A helical minibinder against a Burkholderiales response regulator

A lone tyrosine on a strand supplies the only aromatic side chain in this site on a response regulator from Burkholderiales. Around it lie helices and loops rich in leucine, isoleucine and alanine. All the complexes described here are models, and every binding outcome is a prediction drawn from them.

The target sequence: MSTPISPSEPALRVGVVEDDMASRDTFVAMIGAQPDLALAMVAASCTEALDLLPQAPMDVLLVDLGLPDGSGLDVIRAARVQWPDCGILVSTIFGDEDHVLRSIEAGAMGYLLKDVSAAELAQEIRSLHAGGSPISPMVARKILARAAASLLPA

The starting binder: SNMSSEEKAEELARLKEELRELIDRAMNIFRDNEGVEDPEELREVYKEIQKLMYQIFKIIQKILRLQ

This is the structural model for those sequences.
């Protein structure tokens, strides 16, 4: 609360793509409560996200991979084409390692579990923008094991 | 891309060596910090892991694009 955006650091623009209404409303409220973050886009489906993307410059995209009308991977790819500097933060259920490698290929650089707190979400968005890869240690270990098995078999 | 098959194979080998080193480094950090309970120490460990994971993700992306 006491760390407002300086005049030389405009608010980070955040897109949210999440089909579950409770999760979506929670993320929107968490982001809206942060003075250094601003919502650029809110979509409940792949189709809606793809329609809004060209009009929504964004710095960070928070995206669910399992959308009812398509894959969050398609949204990631479109965002990377339209907004090449946009950081991709995937919201996921613990243990979905196979989809994670596909999302890394598509351009995802951070991962959070859906039960993240408001303070954690804001810090993870800021970390991603600053060049980190926000990810829990448990998810990181699983990704590393999958990457080694898939990419370094010998 | 414009790379020859030989250039791709050399680049892949280099990237895979780097990936192996970074994964080993991350796993050592996890192992070396087993049992740490101090919140500030844990926060610093997690920041280090997150920065390392960024490098790992970039290399994974490069490998997957070349394959």
């Amino acid at each position: 609360m006491s760390t407002p955006i300086s005049p030389s650091e405009p608010a980070l623009r955040v897109g949210v793509v999440e089909d579950d209404m409770a999760s979506r409303d929670t993320f929107v409220a968490m982001i809206g409560a942060q003075p250094d973050l601003a919502l650029a886009m809110v979509a409940a489906s792949c189709t809606e996200a793809l329609d809004l993307l060209p009009q929504a410059p964004m710095d960070v995209l928070l995206v669910d991979l399992g959308l009812p009308d398509g894959s969050g991977l398609d949204v990631i790819r479109a965002a990377r084409v339209q907004w090449p500097d946009c950081g991709i933060l995937v919201s996921t259920i613990f243990g979905d390692e196979d989809h994670v490698l596909r999302s890394i290929e598509a351009g995802a650089m951070g991962y959070l579990l859906k039960d993240v707190s408001a303070a954690e979400l804001a810090q993870e968005i800021r970390s991603l923008h600053a060049g980190g890869s926000p990810i829990s240690p448990m998810v990181a270990r699983k990704i590393l094991a999958r990457a080694a098995a898939s990419l370094l078999p010998a | 891309s414009n790379m020859s098959s030989e250039e791709k194979a050399e680049e892949l080998a280099r990237l895979k060596e780097e990936l192996r080193e970074l994964i080993d480094r991350a796993m050592n950090i996890f192992r070396d910090n087993e049992g740490v309970e101090d919140p500030e120490e844990l926060r610093e460990v997690y920041k280090e892991i997150q920065k390392l994971m960024y490098q790992i993700f970039k290399i994974i992306q490069k490998i997957l694009r070349l394959q």

The binder has 67 residues, so any higher number below belongs to the target. Its first helix lies against the target's R141, L144 and L152, while its second runs from P137, past that tyrosine, Y111, to I104 and E105. Each variant is compared with the parent, the best design up to that point.

Y54E and L64Q both alter the second helix, where Y54 lies on M109, G131 and G132 and makes a backbone hydrogen bond with S133, and L64 rests on E105. The variant ranks worse. Q64 adds a hydrogen bond to the E105 backbone, but E54 only grazes the target and the binder's Q50 loses its backbone bond to S133. Glutamate probably covers this loop surface less well than a ring.

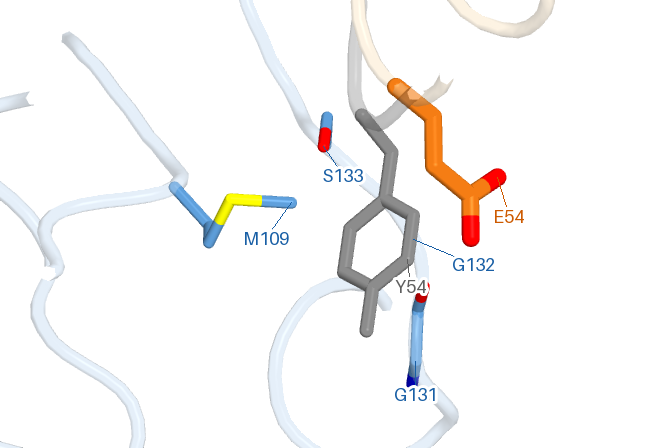
Y54E beside target M109, G131, G132 and S133, with the old side chain gray, the new one orange and target residues blue. The close-ups each come from a single predicted structure, whose polar contacts are dashed; some don't hold up in repeat predictions, and the text doesn't count them.

R20A, F30W and F57Y come together. R20 touches L152, F30 lies on P137 and R141, and F57 sits among I104, M109, Y111, S133 and I143. The modelled interface deteriorates sharply. The old contacts persist and W30 adds A140 and L144, although Y54 loses its bond to S133. A hydroxyl may be unwelcome in the largely nonpolar pocket around position 57, but the contacts single out no culprit.

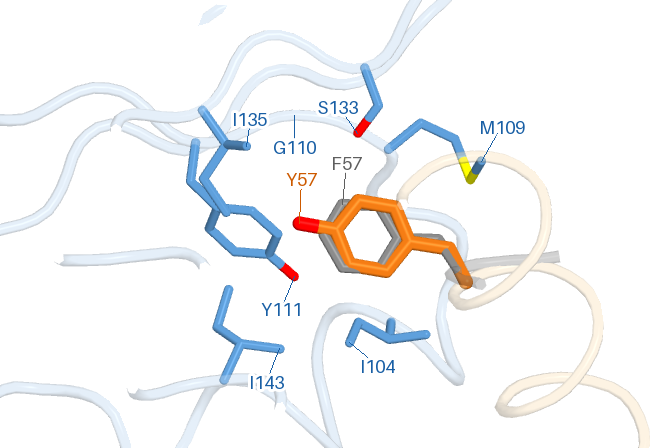
F57Y among target I104, M109, Y111, S133 and I143.

R20M, M53Y and Q61I change the residue on L152, the methionine against I135, A140 and L144, and the glutamine that hydrogen bonds to the I104 backbone. This variant ranks far worse. It cannot be placed on the target with any confidence, so explanations are speculative: tyrosine may crowd the center of the interface, and isoleucine cannot make the glutamine's bond.

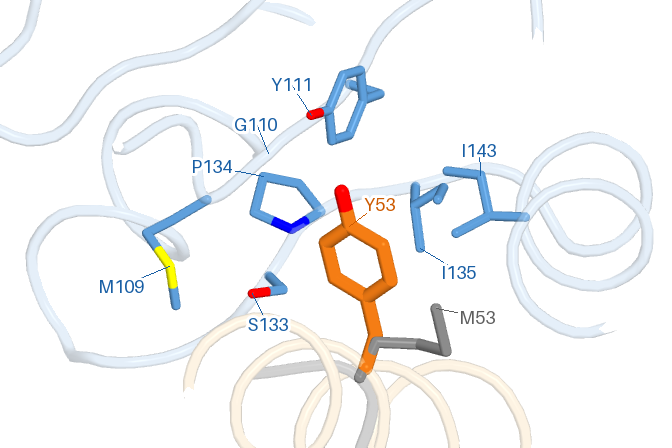
M53Y, overlaid on the parent's pose, near target Y111, S133, I135 and I143.

K8R changes a residue with no steady target contact, and L64M replaces the leucine on E105. The ranking is essentially unchanged. R8 stays out of the interface and M64 rests on E105 as before, consistent with two conservative exchanges.

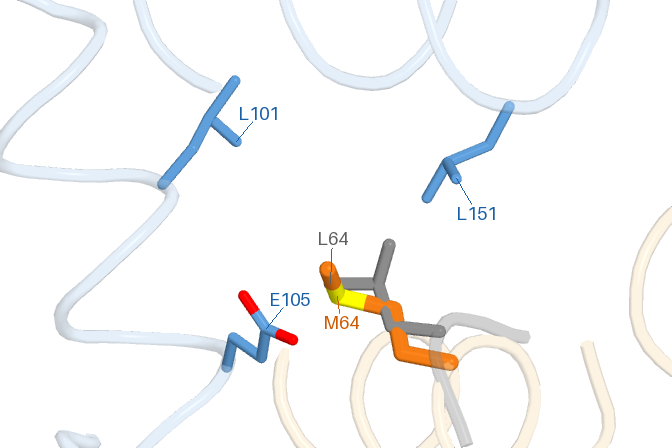
L64M near target L101, E105 and L151.

R20M paired with Q61D again alters the contacts with L152 and the I104 backbone. The pair is expected to reduce affinity. M20 reaches L151 and L152, and D61 forms a salt bridge with R80, but the bond to I104 is gone and the binder's K16 and L19 slip off L152. The new charge pair apparently does not make up for those losses.

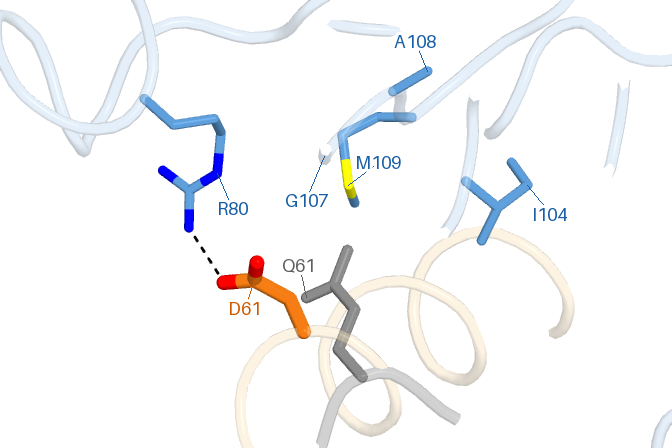
Q61D near target R80, I104 and M109.

K58E and I63D put acids in place of a lysine lying on M109 and an isoleucine that just brushes L151. Here the modelled interface deteriorates severely, and no reliable binding pose emerges. Carboxylates beside these nonpolar residues may be costly, and aspartate may also weaken the binder's helix.

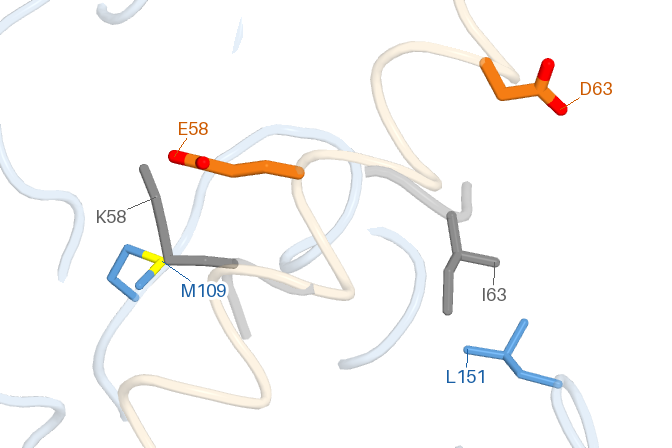
K58E and I63D, overlaid on the parent's pose, with target M109 and L151.

F30I and Y54H replace the ring on P137 and R141 and the ring on M109, G131 and G132. The variant ranks better and becomes the parent. I30 keeps both neighbors, while H54 stays on M109 and hydrogen bonds to S133. Q50 loses its backbone bond, but the binder's M27 now meets R141 and L144, and I49 meets P137. The smaller side chains may let the helices settle closer, though neither mutation can be credited separately.

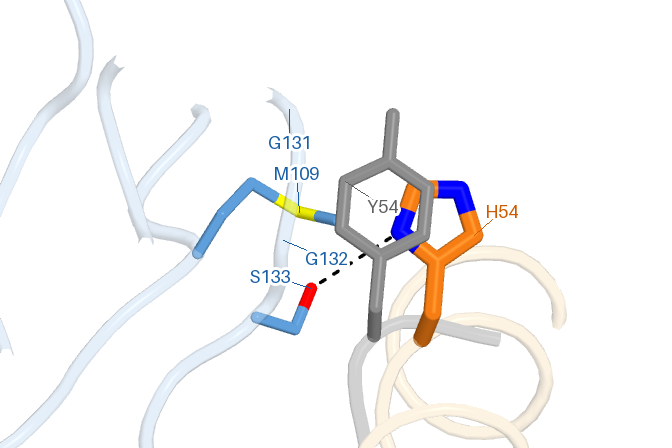
Y54H beside target M109, G131, G132 and S133.

L19F, M53F and F57L involve the leucine on L151 and L152, the methionine on I135, A140 and L144, and the phenylalanine in the Y111 pocket. The ranking holds about level. F19 adds A147 and A148. L57 retains only I104 and M109, but F53 takes over Y111, S133 and I143, which suggests that a ring can fill this pocket from either of two neighboring helical turns.

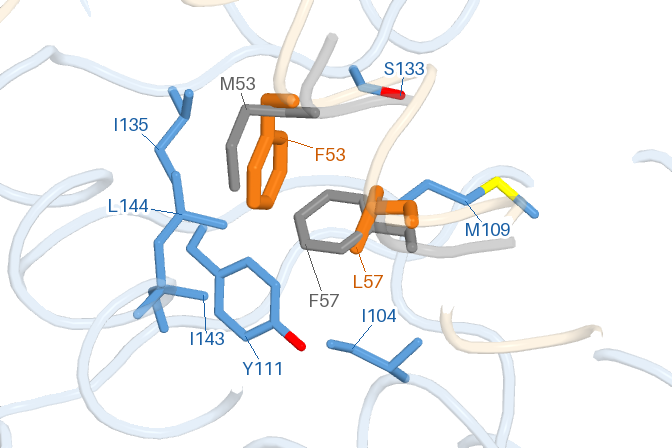
M53F and F57L with target I104, M109, Y111, I135 and I143.

K16R and I30L act on the first helix, where K16 touches L152 and I30 lies on P137 and R141. Predicted affinity is much the same. R16 gains a hydrogen bond to the L151 backbone without any evident net benefit, and L30 keeps the isoleucine's partners, so the two isomers seem to serve similarly.

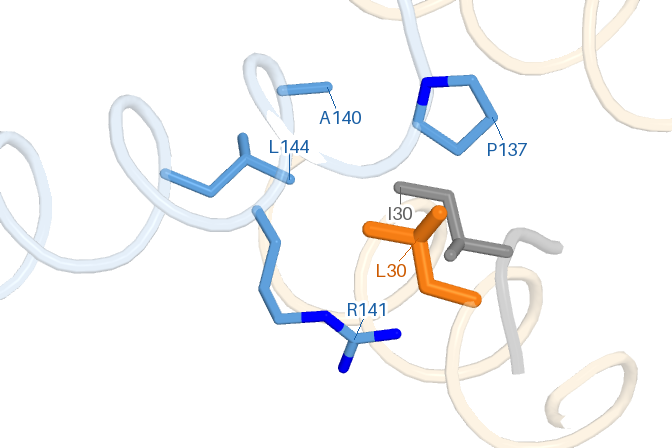
I30L near target P137, A140, R141 and L144.

E34D, I60V and L64V each shorten a side chain. E34, in the binder's loop, forms a salt bridge with R141, I60 lies on I104 and L151, and L64 on E105. The modelled interface deteriorates. Both valines keep their neighbors, perhaps less snugly, while D34 has no steady contact and is presumably too short to hold the arginine.

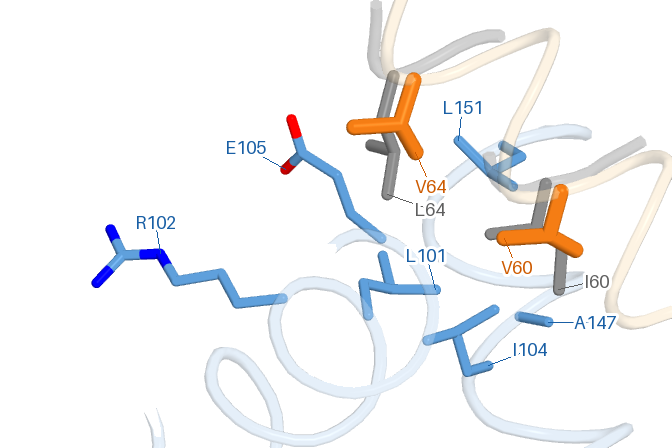
I60V and L64V with target I104, E105 and L151.

I30V and I56M change the isoleucine on P137 and R141 and another that lies on L144. The result ranks far worse. V30 loses R141, while M56 still touches L144. Valine may be too small at 30, or methionine too long at 56, but these modest contact changes do not account for so large a drop.

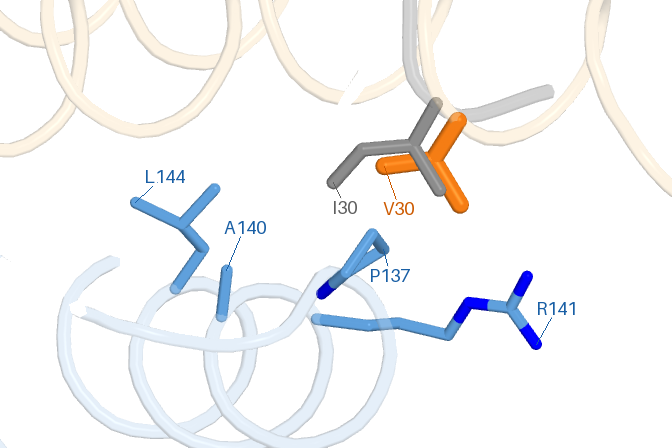
I30V near target P137, A140, R141 and L144.

I23V trims the residue on L144 and A148, and I60T alters the one on I104 and L151. Together they are expected to reduce affinity. V23 no longer reaches A148, and T60 keeps its partners but sets a hydroxyl between them. Both changes probably thin the hydrophobic packing.

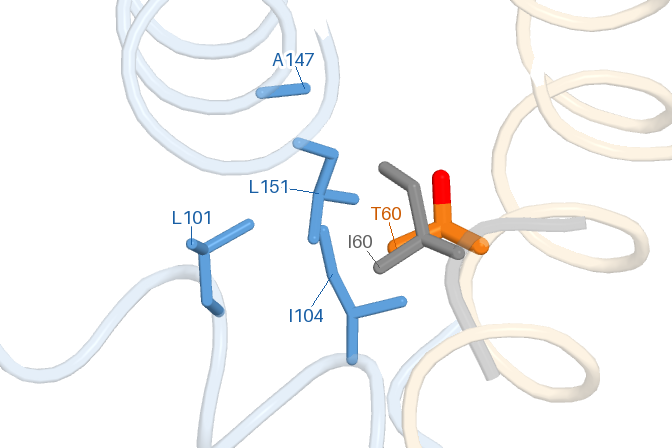
I60T near target I104, A147 and L151.

I49L and L64F replace the residues on P137 and E105, respectively. The variant ranks alongside its parent. Each new side chain keeps the old partner, and F64 finds no additional one, so this end of the interface appears to have room for a ring.

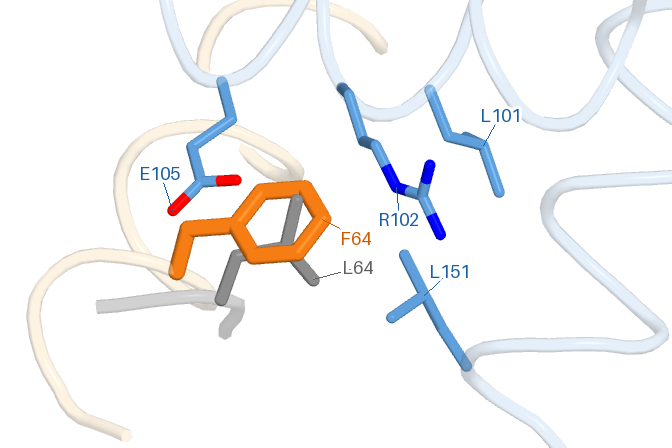
L64F near target L101, R102, E105 and L151.

L42A removes most of a side chain with no steady target contact, and I49L again changes the residue on P137. The modelled interface is neither better nor worse. A42 stays clear of the target and L49 still meets P137, although the binder's Y46 loses it. Either isomer seems acceptable at 49.

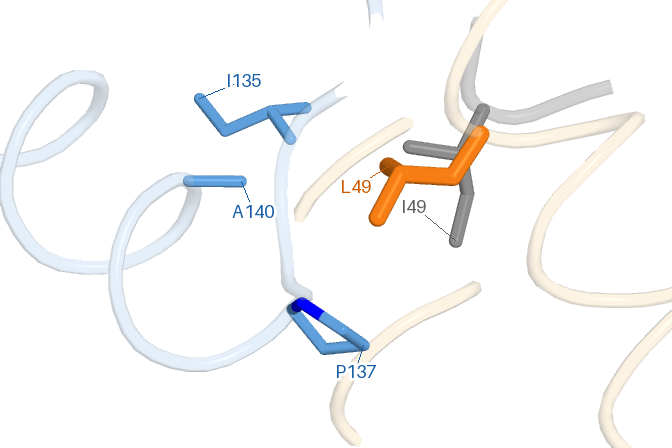
I49L beside target I135, P137 and A140.

R20V and I30D change the arginine on L152 and the isoleucine on P137 and R141. A large loss of affinity is predicted. V20 still touches L152, and D30 forms a salt bridge with R141 but gives up P137, while I23 comes off A148. The likely reading is that position 30 needs nonpolar bulk more than a complementary charge, though R20V may contribute.

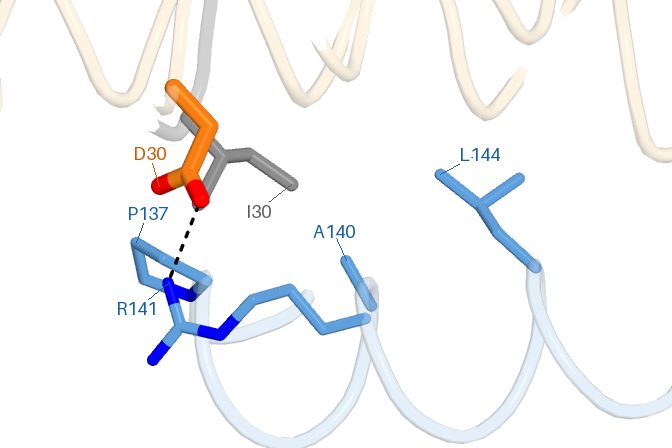
I30D near target P137, A140, R141 and L144.

K16R, I56V and L64F alter the residues on L152, L144 and E105, in that order. The modelled interface improves, and this variant becomes the parent. R16 bonds to the L151 backbone and touches L152 and P153, V56 stays on L144, and F64 now reaches L151 as well as E105. The binder's I23, A26 and M27 pick up A147, L144 and A145. K16R and L64F each appeared earlier in neutral variants, so the smaller V56 may be what permits closer packing, or the three may work only in combination.

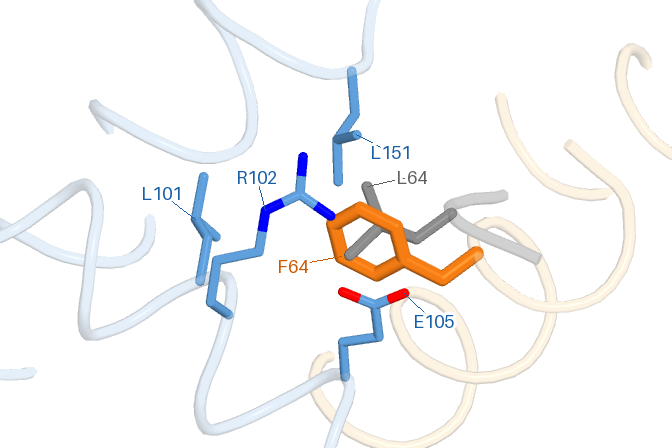
L64F near target L101, R102, E105 and L151.

L19E, E34A and I60M change the leucine on L151 and L152, the salt-bridge partner of R141, and the isoleucine on I104 and L151. The variant ranks far worse. Neither E19 nor A34 holds a steady contact, M60 keeps only I104, and the binder shifts, with R16 and R20 leaving L152. New hydrogen bonds from Q50 to E124, S127 and S133 apparently cannot replace the grip on the target's leucines and R141.

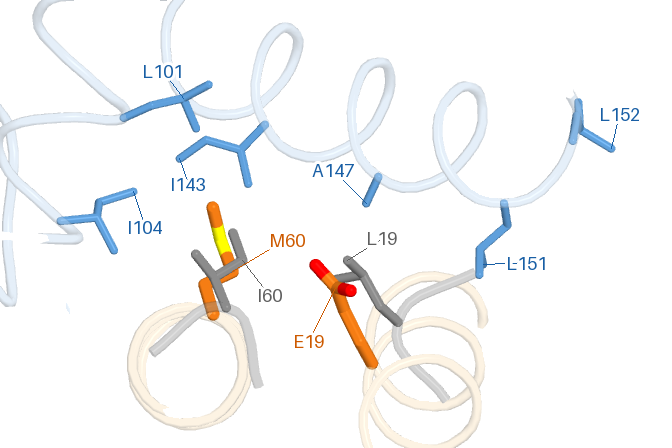
I60M and L19E with target I104, L151 and L152.

I23T and F57M replace the isoleucine on L144, A147 and A148 and the ring in the Y111 pocket. The modelled interface deteriorates markedly. T23 keeps only L144, and M57 touches I104, M109 and I135 but loses Y111, S133 and I143. Both helices probably lose hydrophobic packing, and unlike the F57L variant, this one has no ring at 53 to compensate.

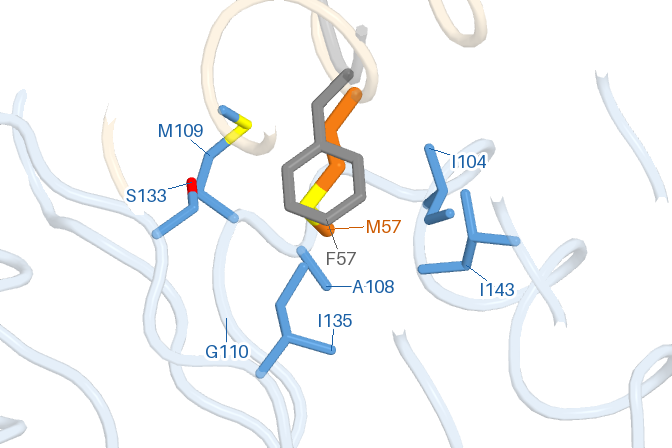
F57M among target I104, M109, S133, I135 and I143.

The best design overall carries F30I and Y54H together with K16R, I56V and L64F. It ranks far better than the starting binder, and its interface is predicted with confidence.

The final sequence: SNMSSEEKAEELARLREELRELIDRAMNIIRDNEGVEDPEELREVYKEIQKLMHQVFKIIQKIFRLQ

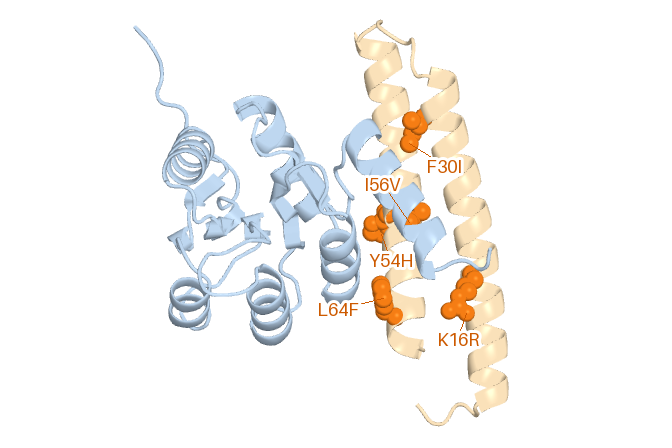
The whole final complex, with the target pale blue, the binder pale orange and the side chains that differ from the start as orange spheres.

For this target, the predictions favor a continuous hydrophobic face across both binder helices. On the first, that means L19 or a phenylalanine against L151 and L152, I23 and M27 along the helix bearing L144, and isoleucine or leucine at 30 beside R141. On the second, they favor a phenylalanine in the Y111 pocket, from 57 or alternatively from 53, with a compact valine at 56 and isoleucine at 60. Position 64 accepts leucine, methionine or phenylalanine, with the ring present in the best design.

The favored polar contacts border this face: R16 to the L151 backbone, E34 to R141, H54 to S133 and Q61 to the I104 backbone. R20 is worth keeping too, since every variant replacing it ranks lower, though always alongside other mutations. With the same caution about combined changes, the predictions argue against acids at 19, 30, 54, 58, 61 or 63, smaller or polar residues at 23 and 60, and tyrosine at 53 or 57. A new salt bridge or hydrogen bond does not rescue any variant here that gives up nonpolar packing.